# Two Helices Against a Strand-Rich Surface

The target is a Calx-beta domain-containing protein from Pedobacter, perhaps one domain of a longer chain. The site is built mostly from strands, and it is chemically mixed. Pro119, Ile121, Val56 and Met74 offer greasy patches, Asp76 carries a negative charge, and His54, Ser115 and Thr117 can hydrogen-bond, as can exposed backbone. The glycines offer no side chain to grip. A binder must cover the apolar parts without stranding the polar ones.

The binder is a 70-residue helical minibinder that meets this surface with helices 2 and 3. Computation alone decided whether each mutation strengthens, weakens or preserves binding, and the structures are computed models too; nothing here was measured.

Target sequence: MLVAVVMFTSCGKDKDGPDQSSSYPKEVSIEYRVTTTSGLAKINVSYTNETGGHTVLSDSTIPFTKKFKRTVNMGDGANIGVTSYTAGTVKVEILVDDKVVKSEVFSGNEIISGSVTFPFI

Starting design, the first current lead: MFEEVKKYIEELLKPVKDKELRRQLRRMARKIAKSILEAAEEVKKDGKLYKFKMMLLKAFLQDVEEMANQ

Modelled complex:
Amino acid sequence: MLVAVVMFTSCGKDKDGPDQSSSYPKEVSIEYRVTTTSGLAKINVSYTNETGGHTVLSDSTIPFTKKFKRTVNMGDGANIGVTSYTAGTVKVEILVDDKVVKSEVFSGNEIISGSVTFPFI
Amino acid sequence: MFEEVKKYIEELLKPVKDKELRRQLRRMARKIAKSILEAAEEVKKDGKLYKFKMMLLKAFLQDVEEMANQ
């Protein structure tokens, strides 16, 4: 009766169906965060920037944060990598539209090395 | 070097069964790997630069491997 019609045609995953699933290209806000629990003062950072290229920063101060808007297409990604030649523990996060989408902790006794990647697919 | 990285990315992505997903991850991984290599050219060049570049690339490729095995 009327329940079946309402449920399947309008409640759907969105207001008009495929609009949300076909949302590329889209503008997103990307934020990278690097923090530490070991008191590490500096770390080398490499991240996907506003143009889809990489910005590489030597001896960046922790906490590190970088936030920007980018228009992304399907098959783009956001990547942040860190390295340190000093022991410690760091947390590296990617936020998209103010929500944490990737978060990892990297530790090392001599060297810290790690990368976090979020695919736009 | 980038040609070798592209071949390695192909190997890392073999476990991805979904053909469209594998294609999109390949596209992303190639772009990011190339971007990392190009950006390393823009920093101070010495033995430390080479080591830094290789560590960043290696860490990223480990990320790709993890994504492929989810």
């Amino acid at each position: 009766m009327l329940v079946a019609v309402v449920m399947f045609t309008s409640c759907g995953k969105d207001k008009d169906g495929p609009d949300q699933s076909s949302s590329y290209p889209k503008e997103v806000s990307i934020e990278y965060r690097v923090t530490t629990t070991s008191g590490l003062a500096k770390i080398n950072v490499s991240y996907t920037n506003e143009t889809g290229g990489h910005t590489v920063l030597s001896d960046s101060t922790i906490p590190f944060t970088k936030k920007f808007k980018r228009t992304v297409n399907m098959g783009d990604g956001a990547n942040i990598g860190v390295t340190s030649y000093t022991a410690g523990t760091v947390k590296v996060e990617i936020l998209v539209d103010d929500k944490v989408v990737k978060s990892e902790v990297f530790s090392g006794n001599e060297i810290i090395s790690g990368s976090v990647t979020f695919p736009f697919i | 070097m980038f040609e070798e990285v592209k071949k390695y990315i192909e190997e890392l992505l073999k476990p991805v069964k979904d053909k469209e997903l594998r294609r999109q991850l390949r596209r992303m991984a190639r772009k990011i790997a190339k971007s990392i290599l190009e950006a390393a050219e823009e920093v101070k060049k010495d033995g430390k630069l080479y080591k830094f570049k290789m560590m960043l690339l290696k860490a990223f490729l480990q990320d790709v491997e993890e994504m492929a095995n989810q």

## I36T, F52T, D63I

What happens when Ile36 on helix 2 becomes Thr, and Phe52 and Asp63 on helix 3 become Thr and Ile?

Result: This design is a far poorer predicted binder, so the starting design remains the current lead. Ile36 packs against the target's His54, while Thr36 only grazes it. Phe52 covers Asn44, Val56 and Thr83; Thr52 keeps only Thr83. Asp63 hydrogen-bonds to Ser115 and Thr117 and to the backbone of Val116 and Thr117. Ile63 still packs there but cannot hydrogen-bond through its side chain, a likely part of the cost.

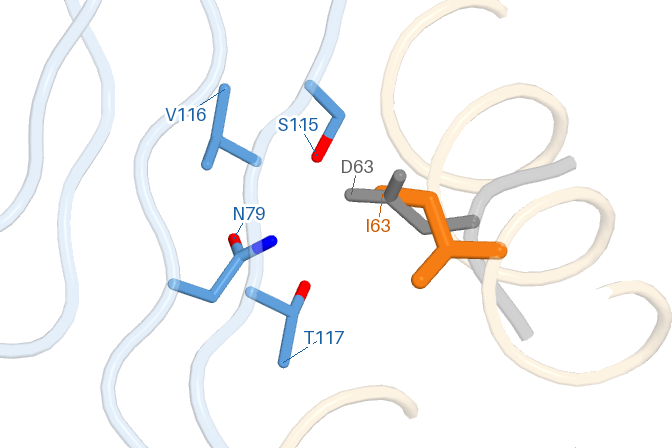
Close-up of D63I, with the old side chain gray, the new one orange, and target residues Asn79, Ser115, Val116 and Thr117 blue. Throughout, dashed lines are the polar contacts of just the one model drawn; the discussion ignores those that don't recur across predictions.

## M28H, K31N

Helix 2 now changes at two neighboring contact points: Met28 to His and Lys31 to Asn. How does the prediction respond?

Result: The pair is predicted to be strongly deleterious, and the current lead is unchanged. Met28 shares a backbone-to-backbone hydrogen bond with the target's Gly75 and packs on Asp76, Gly77, Thr117 and Pro119. His28 loses that backbone bond, keeps Pro119, and gains Gly75 packing and a hydrogen bond to Thr117. Lys31 forms a salt bridge with Asp76; Asn31 instead bonds to Gly75's backbone. Asn has no charge to pair with Asp76, which may contribute.

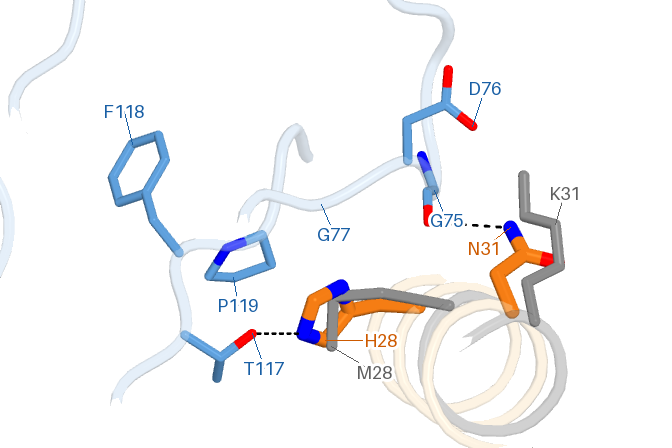
Close-up of M28H and K31N beside target residues Gly75, Asp76, Gly77, Thr117, Phe118 and Pro119.

## S35T, K51D, F60M

Can Ser35 on helix 2 become Thr while, on helix 3, Lys51 becomes Asp and Phe60 becomes Met?

Result: The design scores far below the current lead, which stays in place. Ser35 packs on the target's Gly53 and His54 and hydrogen-bonds to both the backbone and the side chain of His54. Thr35 keeps the Gly53 packing and only the side-chain bond. Lys51 loses its contact with Tyr85 on becoming Asp, and Phe60's packing on Thr117 fades to a light touch with Met. The lost contacts fit the direction, but the three effects cannot be separated.

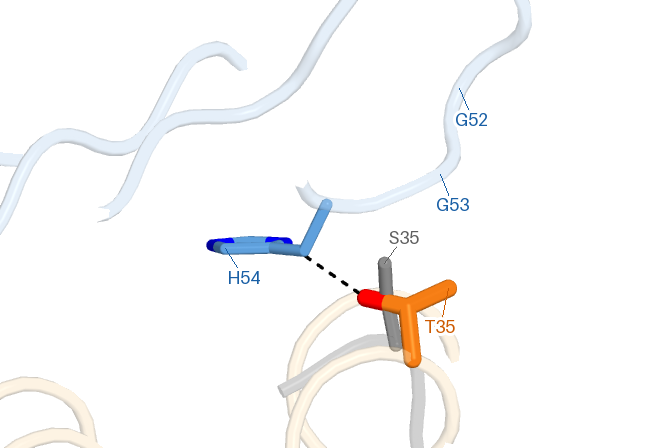
Close-up of S35T beside target residues Gly52, Gly53 and His54.

## M55L, M67L

Two methionines on helix 3, Met55 and Met67, both become Leu. Does the prediction rise, fall or hold?

Result: This is a better predicted binder and becomes the current lead, so both mutations are carried forward. Met55 packs on the target's Thr83 and Tyr85, and Leu55 keeps Thr83. Met67 packs on Thr117 and Pro119, and Leu67 keeps Pro119. Both positions remain apolar but touch less of the target, so the contacts do not explain the gain.

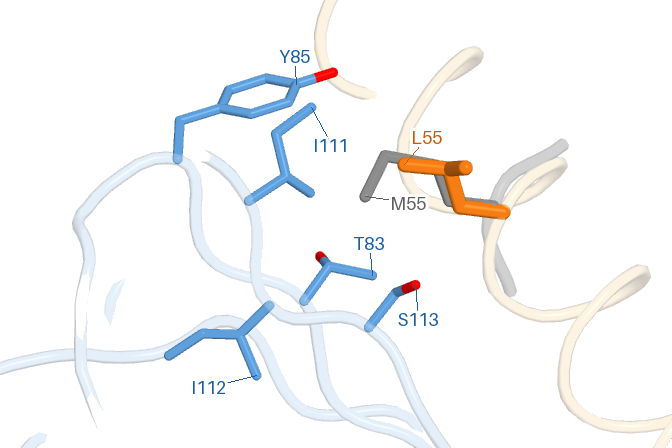
Close-up of M55L beside target residues Thr83, Tyr85, Ile111, Ile112 and Ser113.

## L56N, F60Q

What if two apolar residues of helix 3, Leu56 and Phe60, become the polar amides Asn and Gln?

Result: Binding is predicted to diminish greatly, and the current lead stands. Leu56 packs on the target's Ser46, Gly81, Val82 and Thr83, whereas Asn56 makes only faint contact with Ser46 and Gly81. Phe60 packs on Thr117, whereas Gln60 brushes Asn79, Ser115 and Thr117. Phe52 and Lys53 pick up new contacts nearby without rescuing the prediction. Trading greasy surface for polar groups probably weakens the packing.

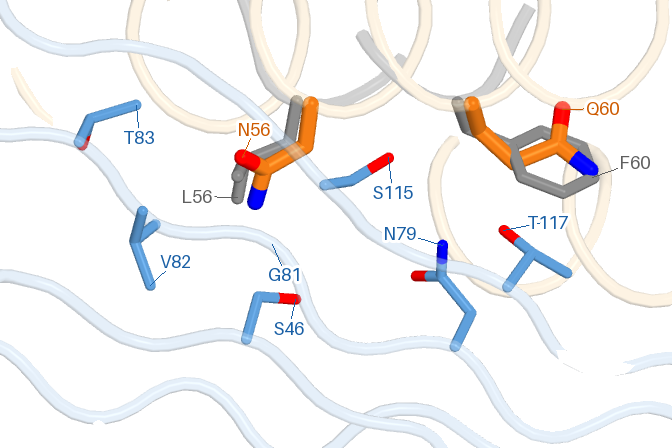
Close-up of L56N and F60Q beside target residues Ser46, Asn79, Gly81, Val82, Thr83, Ser115 and Thr117.

## F52I, Q70M

Phe52 on helix 3 becomes Ile, and Gln70, in the loop at the chain's end, becomes Met. Where does this design land?

Result: The change is predicted to be neutral, and the current lead is retained without these mutations. Phe52 packs on the target's Asn44 and Thr83; Ile52 leaves both and packs on Tyr85. Residue 70 only skims Lys102 with either side chain. One apolar contact may be standing in for another at position 52.

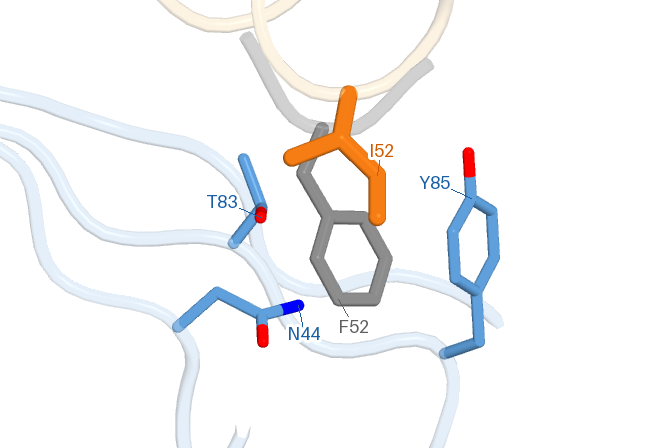
Close-up of F52I beside target residues Asn44, Thr83 and Tyr85.

## Q24Y, S35E

On helix 2, Gln24 becomes Tyr and Ser35 becomes Glu. Do the larger side chains help or hurt?

Result: The design is a poorer predicted binder, and the current lead does not change. Tyr24 keeps Gln24's packing on the target's Met74 and Gly75 but loses the hydrogen bond to Gly75's backbone. Glu35 still packs on Gly53 and His54 and bonds to His54's backbone, but loses the bond to its side chain. That partial loss of Ser35's hydrogen bonding may contribute, though Q24Y cannot be ruled out.

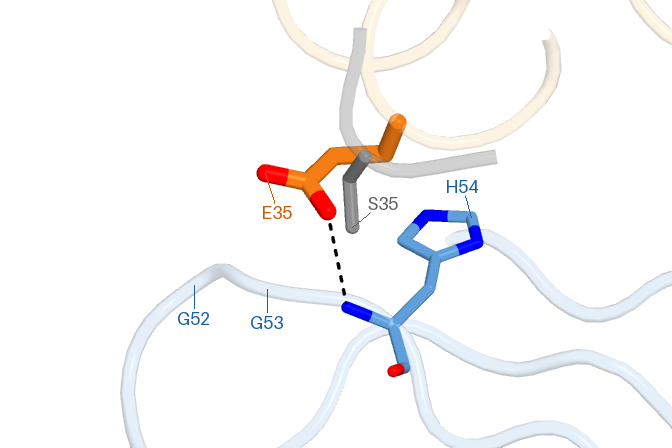
Close-up of S35E beside target residues Gly52, Gly53 and His54.

## L21R, I32T

Leu21 and Ile32 both sit on helix 2. What follows when they become Arg and Thr?

Result: Predicted binding is essentially unchanged, and neither mutation enters the current lead. Arg21 packs on the target's Ile121 just as Leu21 does, plausibly through the carbon-rich part of its long side chain. Ile32 packs on Gly77 and Asn79, while Thr32 keeps only Asn79. Gln24 and Leu25 also gain contact with Ile121.

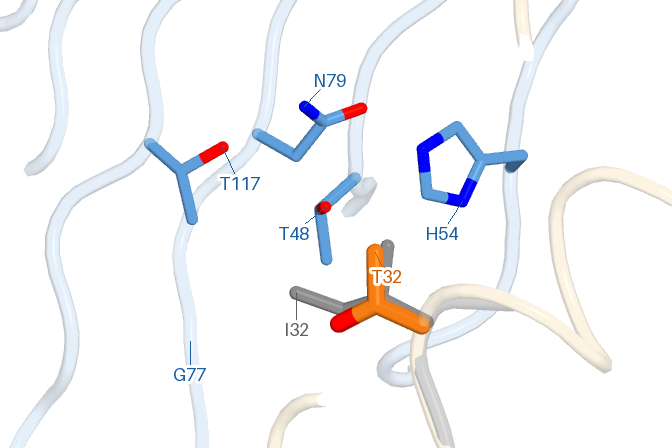
Close-up of I32T beside target residues Thr48, His54, Gly77, Asn79 and Thr117.

## I32E, D63E

Now Ile32 on helix 2 becomes Glu, and Asp63 on helix 3 becomes the one-carbon-longer Glu. Is the interface still predicted to hold?

Result: The design scores far below the current lead, which remains. Ile32 leaves the target's Gly77 and Asn79; Glu32 instead packs on Thr48 and hydrogen-bonds to Thr48 and His54. Glu63 keeps its charge, some packing and one bond to Thr117's backbone, but loses Asp63's other hydrogen bonds to Ser115, Val116 and Thr117. The longer side chain may suit that bonding network poorly, though I32E could also be responsible.

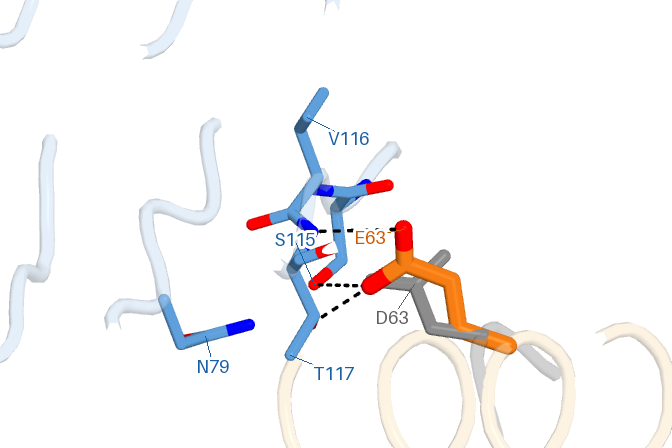
Close-up of D63E beside target residues Asn79, Ser115, Val116 and Thr117.

## Q24L, F52W, L56A

Gln24 on helix 2 becomes Leu, while on helix 3 Phe52 grows to Trp and Leu56 shrinks to Ala. What is the net effect?

Result: The trio is predicted to boost binding, and all three mutations join the current lead. Leu24 gives up the hydrogen bond to the target's Gly75 backbone but packs on Met74, Gly75 and Ile121. Trp52 spreads over Asn44, Val45, Val56, Thr83 and Tyr85. Ala56 merely grazes Ser46, losing Leu56's wider packing. Added apolar contact at 24 and 52 may outweigh that loss, but no single mutation earns the credit.

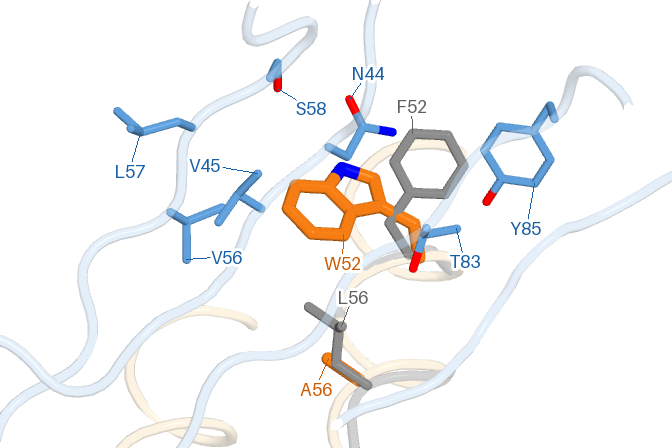
Close-up of F52W and L56A beside target residues Asn44, Val45, Val56, Leu57, Ser58, Thr83 and Tyr85.

## L24I, I32A, F60M

Leu24 and Ile32 on helix 2 become Ile and Ala, and Phe60 on helix 3 becomes Met. Does the interface survive?

Result: This is a far poorer predicted binder, and the current lead holds. Before the change, Leu24 packs on the target's Met74, Gly75 and Ile121, Ile32 on Gly77 and Asn79, and Phe60 on Asn79 and Thr117. Afterward the model does not place the binder reliably enough to read any contacts, so the cause stays open.

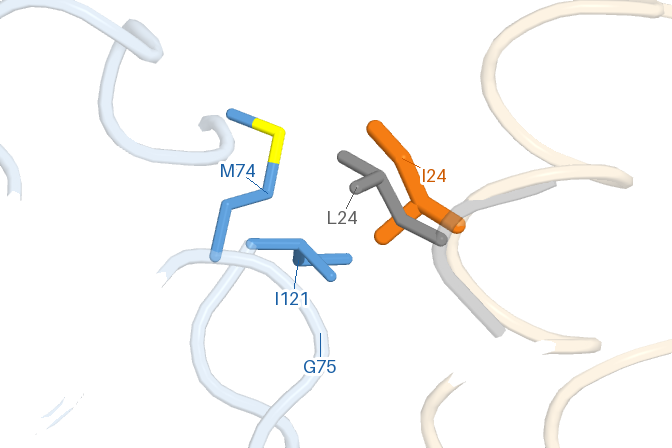
Close-up of L24I beside target residues Met74, Gly75 and Ile121.

## A39S, D63L, E66F

Ala39 on helix 2 becomes Ser; Asp63 and Glu66 on helix 3 become Leu and Phe. How does this design compare?

Result: It is predicted to be strongly deleterious, leaving the current lead as it was. Ser39 packs on the target's His54, where Ala39 only skims Val56. Leu63 has faint contact with Ser115 and Val116 and none of Asp63's hydrogen bonds. Glu66 sits near the like-charged Glu104, and Phe66 finds no steady partner. The missing hydrogen bonds at 63 are a plausible cause, though not an isolated one.

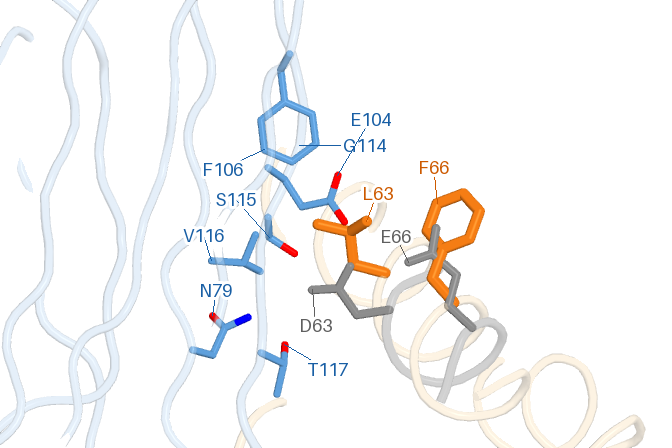
Close-up of D63L and E66F beside target residues Asn79, Glu104, Phe106, Gly114, Ser115, Val116 and Thr117.

## L24F, M28F, W52F

Three positions become Phe together: Leu24 and Met28 on helix 2, and Trp52 on helix 3. Does the added uniformity pay?

Result: Binding is predicted to fall sharply, so the current lead stays. Phe24 packs on the same target residues as Leu24: Met74, Gly75 and Ile121. Phe28 packs on Gly75, Gly77, Thr117 and Pro119, but contact with Asp76 and the backbone hydrogen bond to Gly75 are gone. Phe52 keeps Asn44, Thr83 and Tyr85 and loses Val45 and Val56. The broken backbone bond may matter most, but this design cannot prove it.

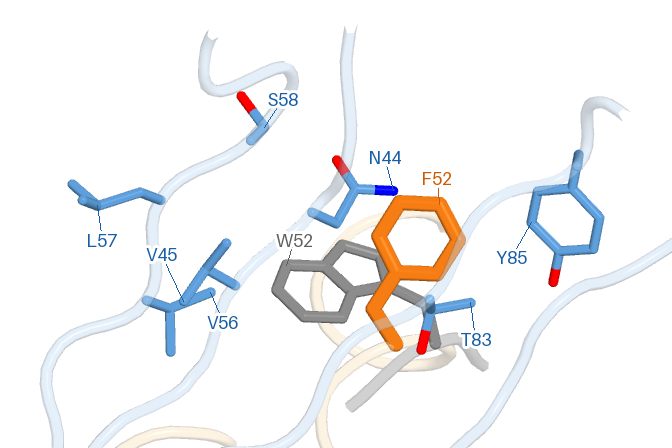
Close-up of W52F beside target residues Asn44, Val45, Val56, Leu57, Ser58, Thr83 and Tyr85.

## W52F, K53Q, A56L

On helix 3, Trp52 and Ala56 revert to the starting Phe and Leu, while Lys53 becomes Gln. What does the combination do?

Result: It scores above the current lead and replaces it, carrying all three changes. Phe52 loses the target's Tyr85 but packs on Asn44, Val45, Ser46, Val56, Gly81, Val82 and Thr83. Gln53 keeps Lys53's packing on Val56 and adds a hydrogen bond to Ser46. Leu56 packs on Gly81, where Ala56 only brushes Ser46. The broader contact fits the gain, which belongs to the set as a whole.

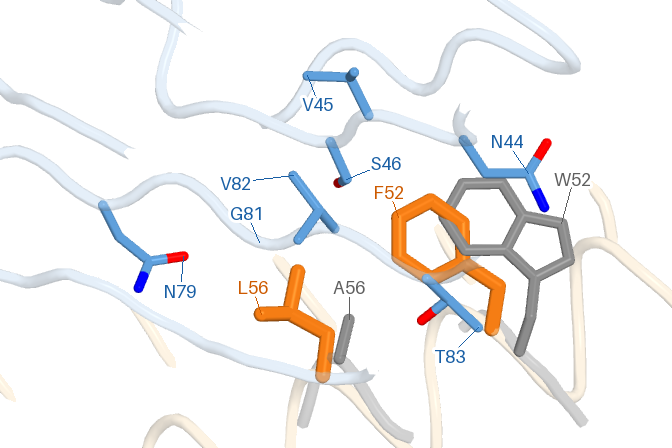
Close-up of W52F and A56L beside target residues Asn44, Val45, Ser46, Asn79, Gly81, Val82 and Thr83.

## L49M, E66I

Leu49 and Glu66, both on helix 3, become Met and Ile. Is either side chain critical?

Result: The prediction barely moves, and the current lead keeps Leu49 and Glu66. Leu49 packs on the target's Val56 and Ser58; Met49 exchanges Val56 for Asn44 and keeps Ser58. Residue 66 has no steady target contact before or after, which fits a neutral outcome.

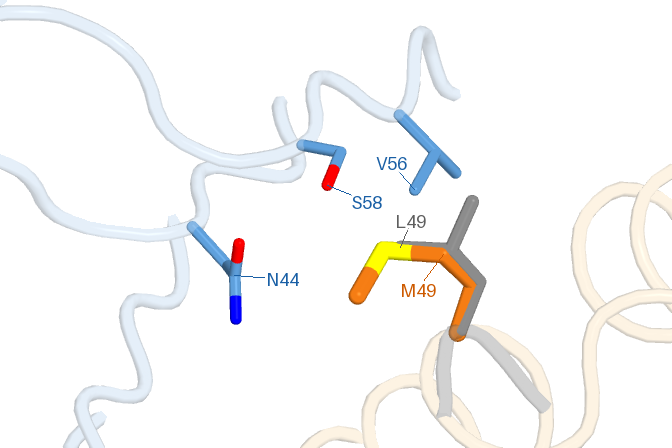
Close-up of L49M beside target residues Asn44, Val56 and Ser58.

## L24F, F52G, L56I

Leu24 on helix 2 becomes Phe, and on helix 3 Phe52 loses its whole side chain to Gly while Leu56 becomes Ile. How much does this cost or gain?

Result: The design is predicted to be neutral, and the current lead is kept. Phe24 retains the target's Met74 and Gly75 but not Ile121, which Leu21 now covers. Gly52 loses all of Phe52's packing, while its backbone hydrogen-bonds to Tyr85. Ile56 holds Gly81 and adds Val82 and Thr83. These gains may offset the loss of the aromatic ring.

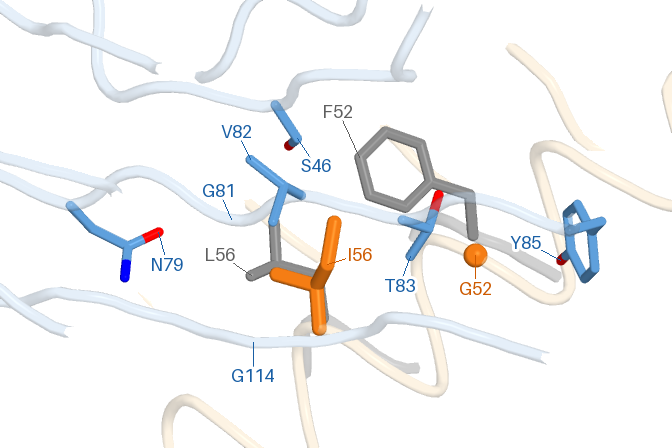
Close-up of F52G and L56I beside target residues Ser46, Asn79, Gly81, Val82, Thr83, Tyr85 and Gly114.

## L24I, M28F, Q53L

On helix 2, Leu24 becomes Ile and Met28 becomes Phe; on helix 3, Gln53 becomes Leu. Which way does the balance tip?

Result: Neither way: predicted binding is about the same, and the current lead stands. Ile24 keeps the target's Met74 and Ile121 but drops Gly75. Phe28 preserves the backbone hydrogen bond to Gly75 and packs on Gly75, Gly77, Thr117 and Pro119, losing Asp76. Leu53 gives up the bond to Ser46 yet still packs on Val56. Keeping most of the apolar contact may explain the tolerance.

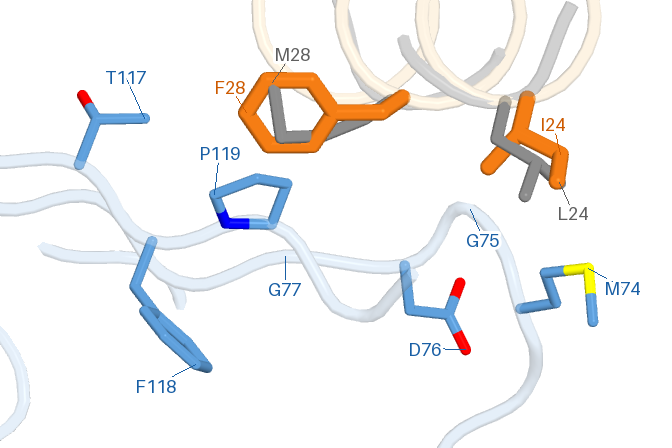
Close-up of M28F and L24I beside target residues Met74, Gly75, Asp76, Gly77, Thr117, Phe118 and Pro119.

## I32L, A59T, L67F

Ile32 on helix 2 becomes Leu; Ala59 and Leu67 on helix 3 become Thr and Phe. Does the extra bulk change the prediction?

Result: No clear change is predicted, and the current lead continues without them. Leu32 keeps the target's Gly77 and Asn79 and adds Thr48. Thr59 packs on Gly114, which Ala59 touches only lightly. Phe67 extends from Pro119 to Lys102 and Thr117. Meanwhile Leu24, Ser35 and Gln53 each lose a packing contact, which may cancel the gains.

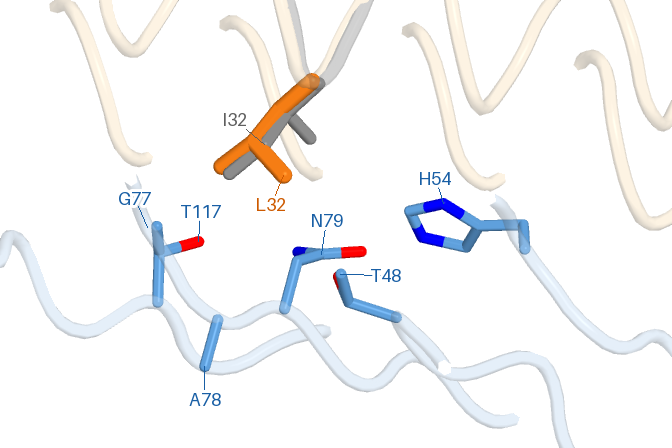
Close-up of I32L beside target residues Thr48, His54, Gly77, Ala78, Asn79 and Thr117.

## Q53N, F60H

Two helix 3 residues change: Gln53 to the shorter Asn, and Phe60 to His. What does the model predict?

Result: This is a poorer predicted binder, so the current lead is not replaced. Gln53 hydrogen-bonds to the target's Ser46 and packs on Val56; Asn53 loses the bond and hardly reaches Val56. Phe60 packs on Thr117, while His60 has only weak contact with Asn79, Ser115 and Thr117. Asn's shorter reach and the weaker packing at 60 both fit the drop.

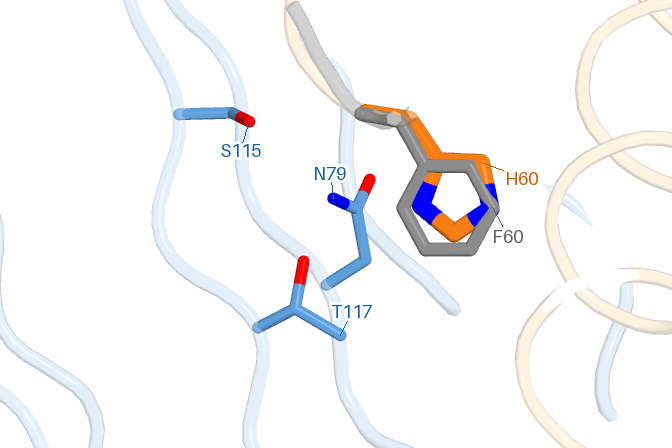
Close-up of F60H beside target residues Asn79, Ser115 and Thr117.

## The best design overall

The best design is the current lead established by W52F, K53Q and A56L. It differs from the starting design by Q24L, K53Q, M55L and M67L, since positions 52 and 56 are back to their original residues. It is a far better predicted binder than the start.

Best design: MFEEVKKYIEELLKPVKDKELRRLLRRMARKIAKSILEAAEEVKKDGKLYKFQMLLLKAFLQDVEELANQ

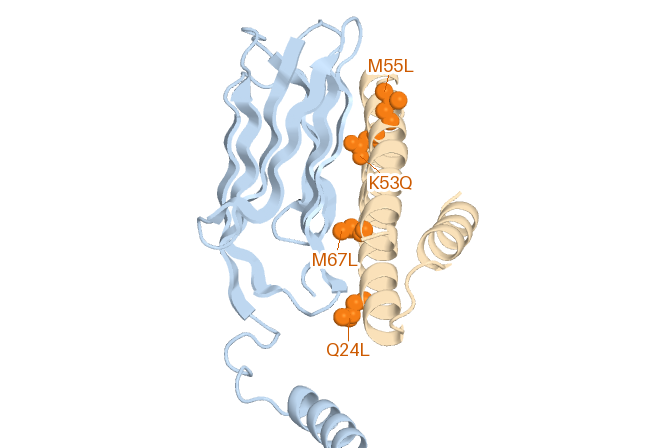
The whole final complex, with the target pale blue, the binder pale orange, and side chains that differ from the start shown as orange spheres.

## What this target wants from a binder

The predictions favor two helices that pair apolar packing with a few well-placed polar contacts. On helix 2, position 24 favors an apolar side chain such as Leu over Met74, Gly75 and Ile121. Position 28 favors a residue that packs on Pro119 and Thr117 while preserving the backbone bond to Gly75: Phe is tolerated when that bond persists, and both designs that lose it fare far worse. Lys31 suits Asp76 by charge. Position 32 accepts Ile, Leu or Thr, but designs with Glu or Ala there do badly. Small, polar Ser35 suits His54, and both replacements coincide with losses.

On helix 3, Asp63 is the most consistent polar anchor: designs with Ile, Glu or Leu there all fall far behind, although always alongside other mutations. Phe60 is similar, as designs with Met, Gln or His all score lower. Position 56 favors Leu or Ile over Asn, and position 53 favors Gln over Asn, with Leu tolerated. Leu at 55 and 67 came with a gain that the contacts do not explain. Position 52 is flexible, since even Gly can be neutral when neighboring changes accompany it.

The predictions advise against removing Asp63's hydrogen bonds, breaking the backbone bond at 28, or putting short polar side chains where Leu56 and Phe60 pack. Most mutations were tested in groups, so these are preferences to test singly, not proven rules.